# Minibinder design against an AsnC/Lrp ligand binding domain

The target is the transcription regulator AsnC/Lrp ligand binding domain-containing protein from Bacteria candidate phyla.

Target sequence: MAVHAYVLIRCEGGKMKQVVEQLRKKEHVVRANTVFGDYDIICRIKVSEMPSSFSVLRLEEVVVDEIQKIKGVLNTNTHIVTSMDPHLDQK

Starting binder sequence: MRLRVVEIEEQNPDEEEIEGYEGSEYIRRSFIVRIRLRDDRGRDHRVYAWVDIYRDGEIEVDLIIPQELMALLRASMPDVAEAVARWARARYQ

Structure prediction before any mutation:
């Protein structure tokens, strides 16, 4: 069982492609695509099943340590997934 | 308050094509839309959704709602998701 989140990312000008490519290499990143609007990239992450109190902390660690440290990332905004597609999630 | 969908815009349709997961499920298309919603006061709000279309034609819509908008959108979420699914079906079926 995994816990998922969407991370909305703003990038430095001209860095979106580089950041998307780096995101797609990360172990915890399920998918990442560019968007238009107030953000530049939406990224879905997941963490392996853990006691539920640790899963939220683990998602935050992934955001801080793996995503926010990618060169070109300015800000992130994280939304934990609470309505999972039953086809993609097993308890 | 009820929000109505006024526009659905697929994000970067040519950037990436996602094919199939392993096992019993196969995603034929996977993409992000931006949804423009209008409230009863005429103000617009924008949210994203990730849309997956499976090989059997089933469509899953996962609304990506900022926490500050959750209370506003809660009552409308099923109707918004259904509108996005209908739009996707019309576009890709």
């Amino acid at each position: 069982m995994a816990v998922h989140a969407y991370v909305l990312i703003r990038c430095e000008g001209g860095k979106m492609k580089q950041v998307v490519e780096q995101l797609r290499k990360k172990e915890h990143v399920v998918r990442a695509n560019t968007v238009f609007g107030d953000y530049d990239i939406i990224c879905r992450i997941k963490v392996s099943e853990m006691p539920s109190s640790f899963s939220v902390l683990r998602l935050e660690e992934v955001v801080v340590d793996e995503i926010q440290k990618i060169k070109g990332v300015l800000n992130t905004n994280t939304h934990i997934v609470t309505s999972m597609d039953p086809h993609l999630d097993q308890k | 308050m009820r929000l109505r969908v006024v526009e659905i815009e697929e994000q970067n349709p040519d950037e990436e094509e996602i094919e199939g997961y392993e096992g019993s499920e196969y995603i034929r298309r996977s993409f992000i839309v931006r949804i423009r919603l209008r409230d009863d006061r005429g103000r617009d709000h924008r949210v994203y959704a990730w849309v997956d279309i499976y090989r059997d034609g089933e469509i899953e819509v996962d609304l990506i709602i900022p926490q500050e908008l959750m209370a506003l959108l809660r009552a409308s979420m099923p109707d918004v998701a259904e509108a996005v699914a209908r739009w996707a079906r019309a576009r890709y079926q």

All structures and outcomes here are computational predictions, untested by experiment.

## Trial 1: Glu19Gln

Once Glu19Gln was introduced, the binder was predicted to bind more tightly. In a binder loop, Glu19 had made no lasting contact. Gln19 hydrogen-bonded to the target's Arg24, Asn33 and Ala32 backbone and lay against Arg24 and Arg31. The pose shifted, and binder Tyr21 settled against target Val30 and Arg31. An amide can donate hydrogen bonds as well as accept them, which may explain its advantage over a carboxylate. This variant became the parent sequence.

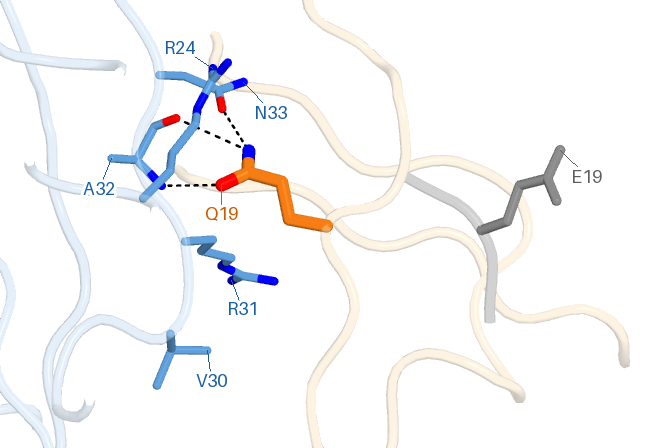
Glu19Gln near target Arg24, Arg31, Ala32 and Asn33, with the old binder overlaid on the new pose, the old side chain gray, the new one orange and target residues blue. In every panel, a dashed line is a polar contact in that particular model; a bond that most other predictions lack is treated as absent in the text.

## Trial 2: Ile18Met

The predicted annotation for Ile18Met was affinity-reducing. Neither side chain at this loop position held a contact with the target, so the contacts did not explain the loss. The parent sequence was kept.

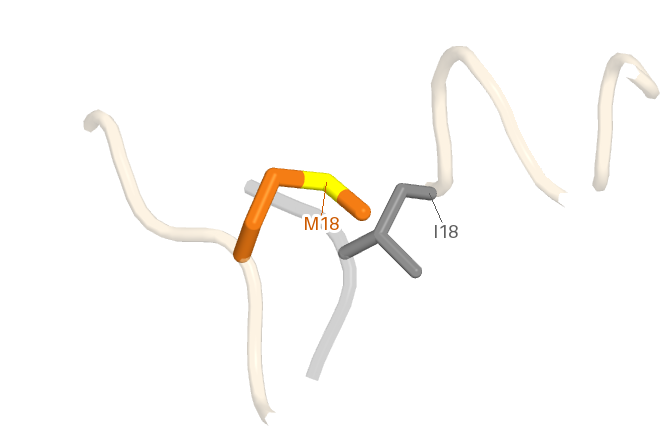
Ile18Met, with no target residue near enough to draw.

## Trial 3: Asp56Ser/Glu58Tyr/Met77Leu

With Asp56Ser/Glu58Tyr/Met77Leu swapped in, the binder ended up much weaker in the prediction. Loop position 56 stayed out of contact. On the binder's fourth strand, Glu58 had grazed target His87, whereas Tyr58 rested on Gln90. In the helix, Leu77 lost methionine's contact with target Met84, and binder Gln19 also lost its hydrogen bond to Arg24. Those losses may have outweighed the new contact, but no single mutation could be blamed.

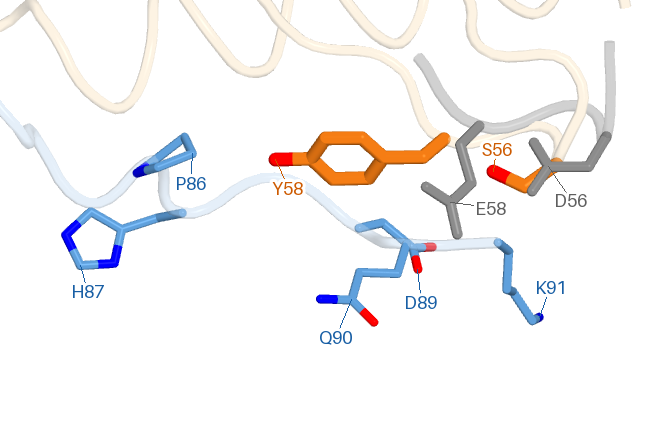
Glu58Tyr and Asp56Ser with target His87, Asp89 and Gln90.

## Trial 4: Gln19Glu/Ile32Val/Glu58Tyr

Once Gln19Glu/Ile32Val/Glu58Tyr was introduced, modelled binding became far weaker. Restoring Glu19 removed that residue's contacts around target Arg24 and Asn33. On the second strand, the shorter Val32 still met target Asn33 and Val35 but no longer reached Ile42, while Tyr58 leaned on His87. Given trial 1, the reversion probably accounted for part of the loss.

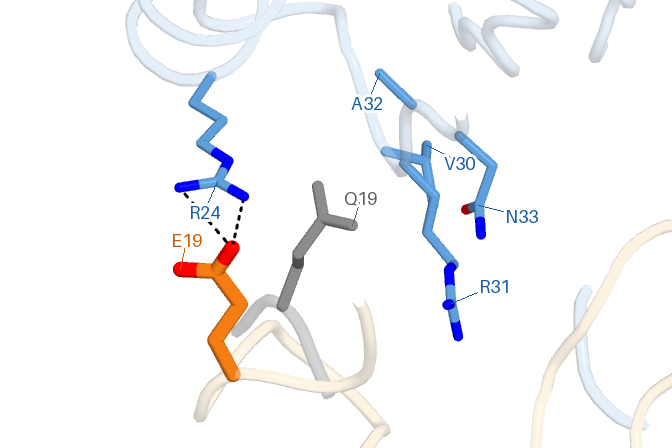
Gln19Glu with target Arg24, Arg31, Ala32 and Asn33.

## Trial 5: Asn12Thr

Asn12Thr was annotated as affinity-reducing in the prediction. Loop residue Asn12 had hydrogen-bonded to the side chain and backbone of target Thr34 and touched Phe36; Thr12 only brushed Asn33 and Thr34. Binder Gln11 and Pro13 formed new contacts with Phe36, but Gln11 left Val35 and Gln19 lost its bond to Asn33. The rearranged loop apparently did not make up for the lost hydrogen bonds.

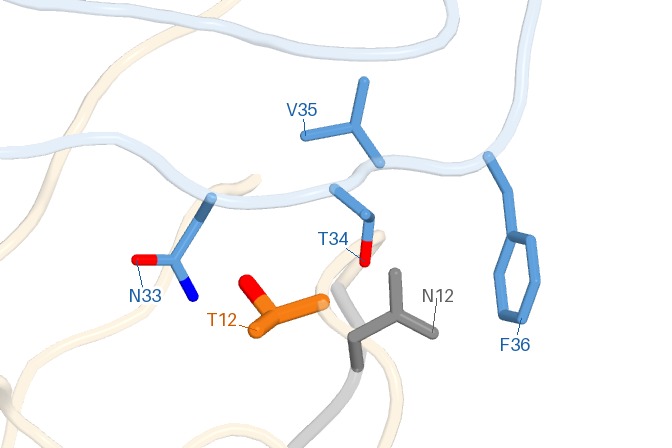
Asn12Thr with target Asn33, Thr34, Val35 and Phe36.

## Trial 6: Glu15Thr

Swapping in Glu15Thr left the binder with weaker predicted binding. Glu15 had reached from the loop to hydrogen-bond with target Thr34. Thr15 made no persistent contact, plausibly because it was too short to span the gap.

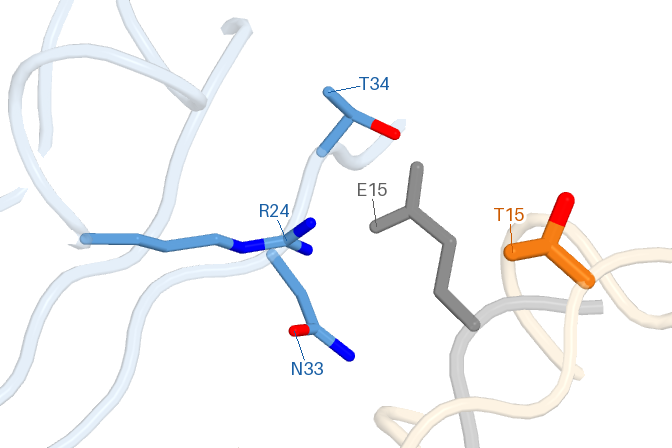
Glu15Thr with target Arg24, Asn33 and Thr34.

## Trial 7: Glu15His/Asp62Glu/Ile64Tyr

Once Glu15His/Asp62Glu/Ile64Tyr was introduced, the binder was predicted to be far weaker, and it could not be placed reliably on the target. In the parent sequence, Glu15 had bonded to target Thr34. On the fourth strand, Asp62 had hydrogen-bonded to target Tyr6 and formed a salt bridge with Arg44, and Ile64 had nestled among Tyr6, Leu8 and Ile42. Larger side chains may have crowded this patch, though the mutations were not separated.

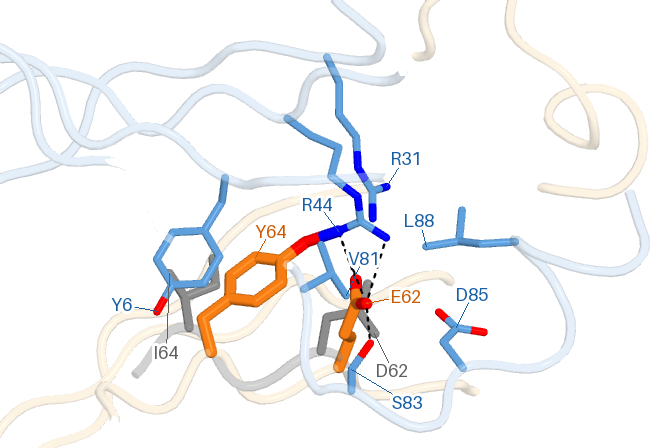
Asp62Glu and Ile64Tyr with target Tyr6, Arg31 and Arg44.

## Trial 8: Asp56Arg/Glu60Gln/Asp62Leu

The computed annotation for Asp56Arg/Glu60Gln/Asp62Leu was strongly affinity-reducing, again without a trustworthy binding mode. Binder Asp56 and Glu60 had held no stable contacts, which made Asp62 the likeliest source of the loss. Leucine cannot reproduce its hydrogen bond to target Tyr6 or its charge pairing with Arg44.

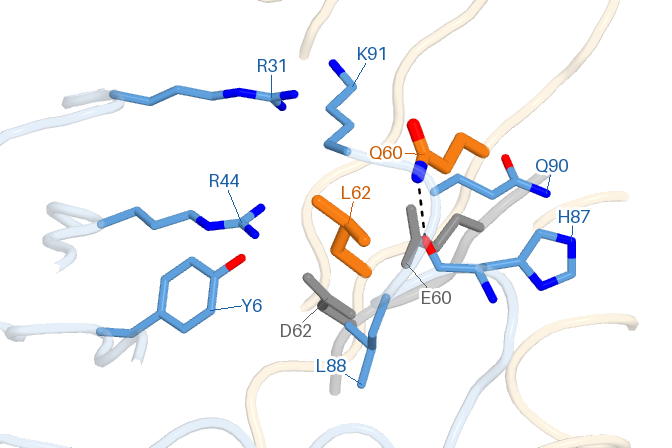
Asp62Leu and Glu60Gln with target Tyr6, Arg31, Arg44 and His87.

## Trial 9: Ser30Met

With Ser30Met swapped in, the binder ended up weaker in the model. On the second strand, Ser30 had only skimmed target Arg31. Met30 lay against it, but binder Tyr21 no longer did, suggesting that methionine displaced a more useful partner.

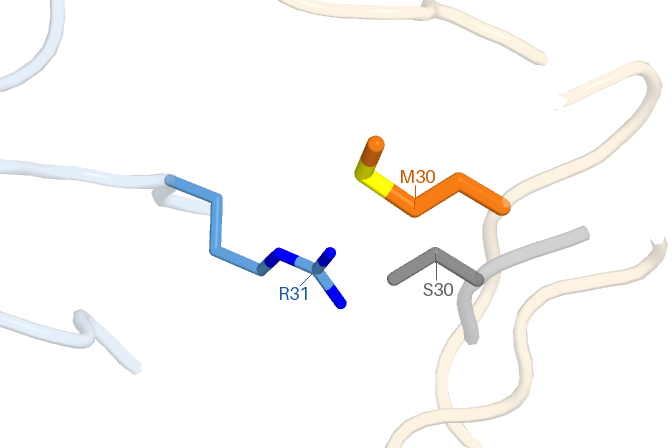
Ser30Met with target Arg31.

## Trial 10: Glu15Lys/Ile32Met/Met77Phe

Once Glu15Lys/Ile32Met/Met77Phe was introduced, predicted binding weakened sharply. Lys15 lost the hydrogen bond to target Thr34, Met32 kept Val35 and Ile42 but left Asn33, and Phe77 exchanged Met84 for Pro86 and His87. The pose moved, and binder Gln19 lost its bond to Asn33. The loss at position 15 echoed trial 6 and probably contributed.

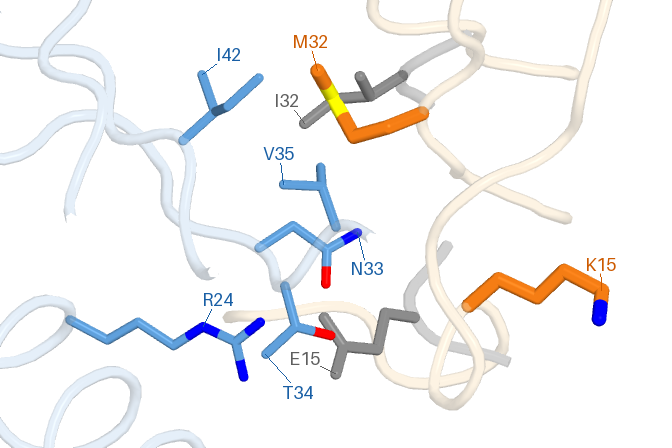
Ile32Met and Glu15Lys with target Asn33, Thr34, Val35 and Ile42.

## Trial 11: Gln11Ala/Asn12Val/Ile18Met

The predicted annotation for Gln11Ala/Asn12Val/Ile18Met was affinity-enhancing. Gln11 had touched target Val35 and bonded to the Phe36 backbone; Ala11 instead paired with Phe36 backbone to backbone. Val12 gave up asparagine's bonds to Thr34 and made only glancing contacts, while Met18 now reached target Asn33.

The pose shifted. Binder Pro13 met target Phe36, Arg34 met Gly37, and Tyr48 bonded to the Asp38 backbone, although Gln19 lost its bonds to Arg24 and Asn33, and Tyr21 its bond to Arg31. Ile18Met alone and another replacement of Asn12 had both been unfavorable, so the gain may have depended on the loop resettling as a whole. This variant became the new parent sequence.

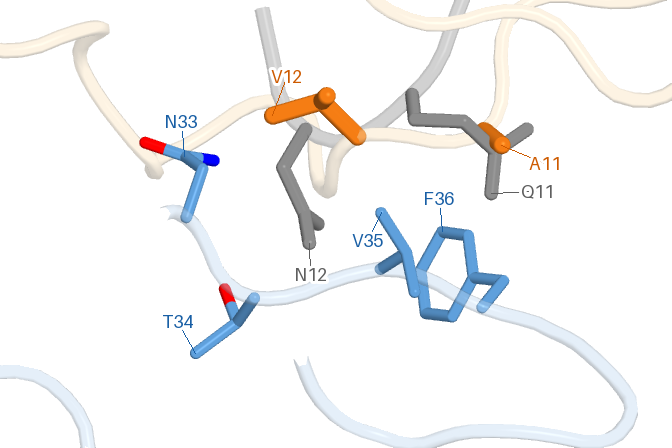
Asn12Val and Gln11Ala with target Asn33, Thr34, Val35 and Phe36.

## Trial 12: Pro13Ile

Swapping in Pro13Ile produced a weaker binder in the prediction. Pro13 had rested on target Phe36. Ile13 touched Thr34, Val35 and Phe36 and added a backbone hydrogen bond to Thr34, and binder Glu9, Ile32 and Arg34 also gained contacts. However, binder Met18 left target Asn33, Gln19 left Arg24, and Asp62 lost its salt bridge with Arg31. Proline's rigidity may have held the loop in a shape that suited the wider interface.

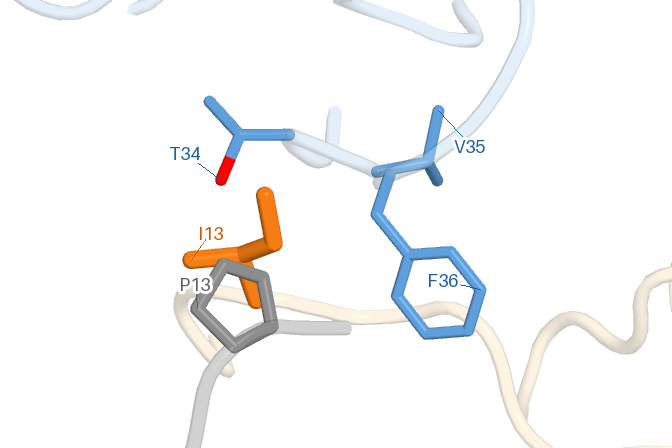
Pro13Ile with target Thr34, Val35 and Phe36.

## Trial 13: Glu16Asn/Ile64Thr/Ile65Leu

Once Glu16Asn/Ile64Thr/Ile65Leu was introduced, the binder was expected to bind much more weakly. Asn16 lacked the hydrogen bond that Glu16 had made to target Thr34. The smaller, polar Thr64 kept Tyr6 but lost Leu8 and Ile42, and Leu65 retained only its backbone bond to His79. Binder Pro13 gained Val35, but Tyr48 and Pro66 left Leu8, and Gln67 lost its backbone bond to Asn77. Loosening of the hydrophobic patch around Leu8 was a plausible cause.

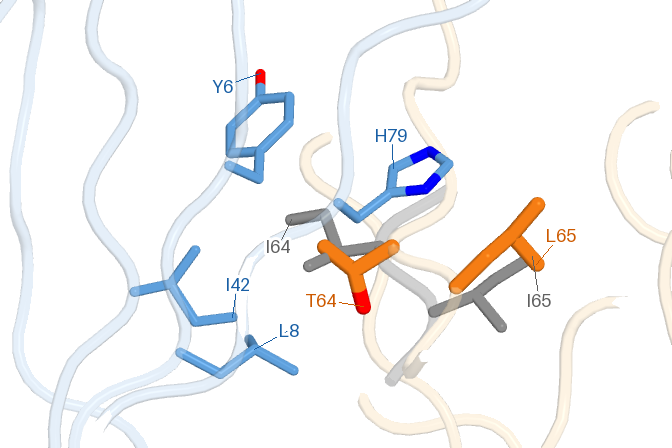
Ile64Thr and Ile65Leu with target Tyr6, Leu8, Ile42 and His79.

## Trial 14: Pro13Phe

Pro13Phe was annotated as strongly affinity-reducing in the model. Phe13 touched target Phe36 as proline had, and binder Ile32 gained Ile42. Elsewhere, binder Gln19 separated from target Arg24, Ile65 from His79 and Pro66 from Leu8. As with isoleucine, the losses lay away from the mutation, consistent with a shaping role for proline.

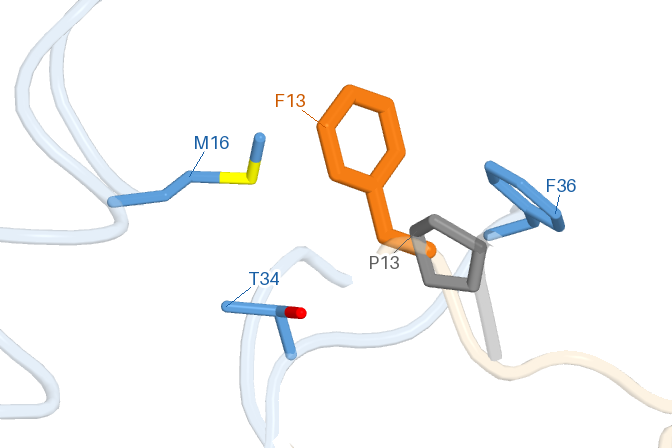
Pro13Phe with target Met16, Thr34 and Phe36.

## Trial 15: Glu17Ser

With Glu17Ser swapped in, the binder ended up far weaker in predicted affinity. Loop residue Glu17 had lightly touched target Arg24 and Asn33, and Ser17 sat against Asn33. Binder Tyr48 lost contact with target Leu8, Ile65 stopped resting on His79, and Gln67 lost its bond to the Thr78 backbone. The local contacts did not explain so large an effect.

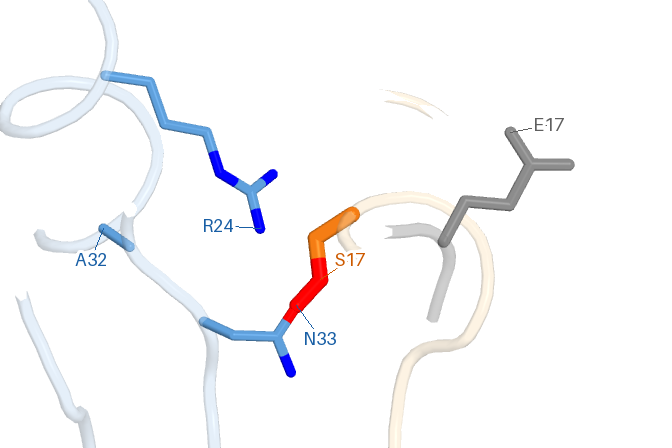
Glu17Ser with target Arg24, Ala32 and Asn33, the old binder overlaid on the new pose.

## Trial 16: Val12His/Ile59Gln/Arg89Thr

Once Val12His/Ile59Gln/Arg89Thr was introduced, computed binding weakened. His12, like valine, only grazed the target between Asn33 and Phe36. On the fourth strand, Gln59 lost isoleucine's faint contacts with target Leu88 and Asp89. In the helix, Thr89 could not replace the salt bridge from Arg89 to target Asp89, and binder Ile65 also stopped resting on His79. The missing charge pair may have mattered, but it was not tested alone.

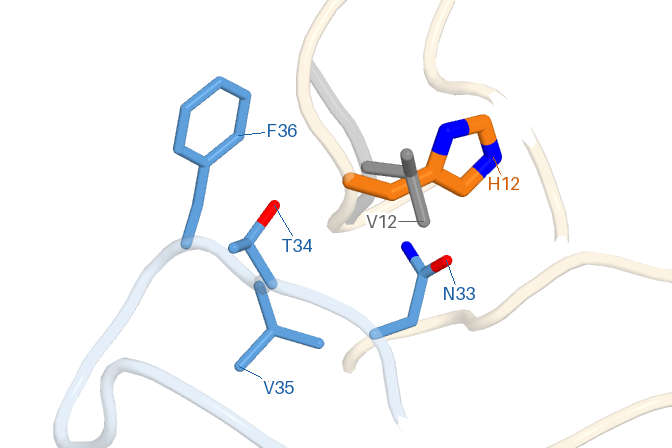
Val12His with target Asn33, Thr34, Val35 and Phe36.

## Trial 17: Glu17Asp/Ile32Arg/Glu68Asn

The predicted annotation for Glu17Asp/Ile32Arg/Glu68Asn was strongly affinity-reducing, and no dependable complex emerged. In the parent sequence, Glu17 had brushed target Arg24 and Asn33, Ile32 had rested on Val35, and helix residue Glu68 had hydrogen-bonded to Asn77. A charged arginine would suit the nonpolar Val35 poorly, but position 17 had also proved sensitive, so the cause remained open.

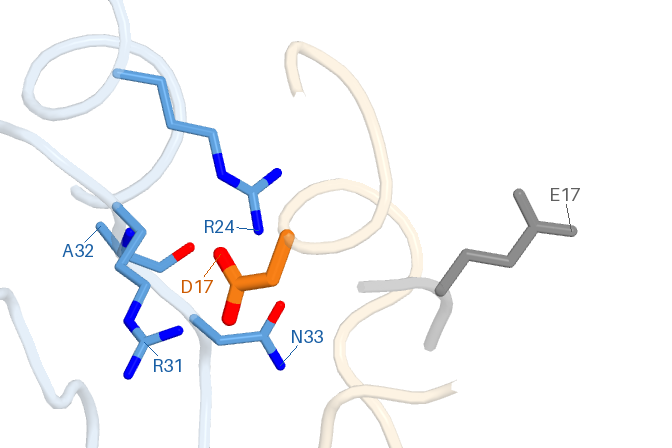
Glu17Asp with target Arg24, Arg31, Ala32 and Asn33, the variant overlaid on the earlier design's pose.

## The final design

The best design was that of trial 11, carrying Gln11Ala/Asn12Val/Ile18Met/Glu19Gln. It was predicted to bind far better than the starting binder, with a confidently modelled interface.

Final binder sequence: MRLRVVEIEEAVPDEEEMQGYEGSEYIRRSFIVRIRLRDDRGRDHRVYAWVDIYRDGEIEVDLIIPQELMALLRASMPDVAEAVARWARARYQ

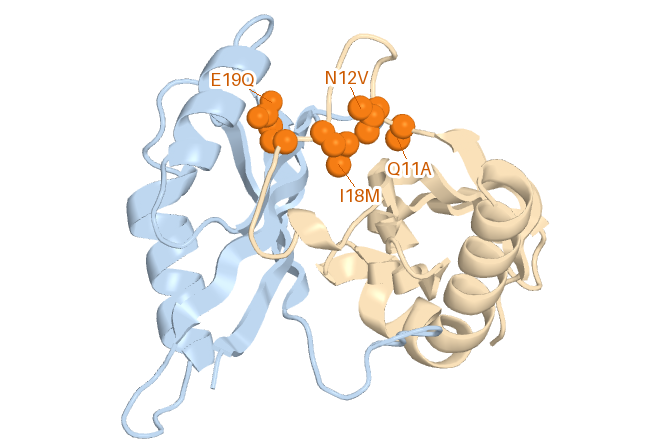
The whole final complex, with the target pale blue, the binder pale orange and side chains that differ from the start as orange spheres.

## What the predictions favor

The predictions favored covering the target's Tyr6, Leu8, Val35 and Ile42 with aromatic and branched hydrophobic side chains: binder Tyr48, Trp50, Ile32 and Ile64. Beside these, binder Asp52 paired with target Arg31, and Asp62 with Arg31, Arg44 and Tyr6. Every variant altering position 32, 62 or 64 fared much worse, although each carried other mutations.

At the target's Asn77 to His79, the final design used backbone hydrogen bonds from binder Leu63, Ile65 and Gln67. Its helix offered nonpolar Met77, Ala81 and Ala85 to target Pro86 and Leu88, and Arg89 to target Asp89.

The gains came from the binder loop facing target Arg24 and Arg31 to Phe36. The predictions favored a neutral amide at 19, proline at 13, glutamate at 17, and a glutamate able to reach Thr34. Ala11, Val12 and Met18 were favored as a set. The models argued against shortening the loop's glutamates, replacing its proline, or adding bulk at 30 beside Tyr21. Extra local contacts were a poor guide, since they repeatedly came with losses elsewhere in the interface.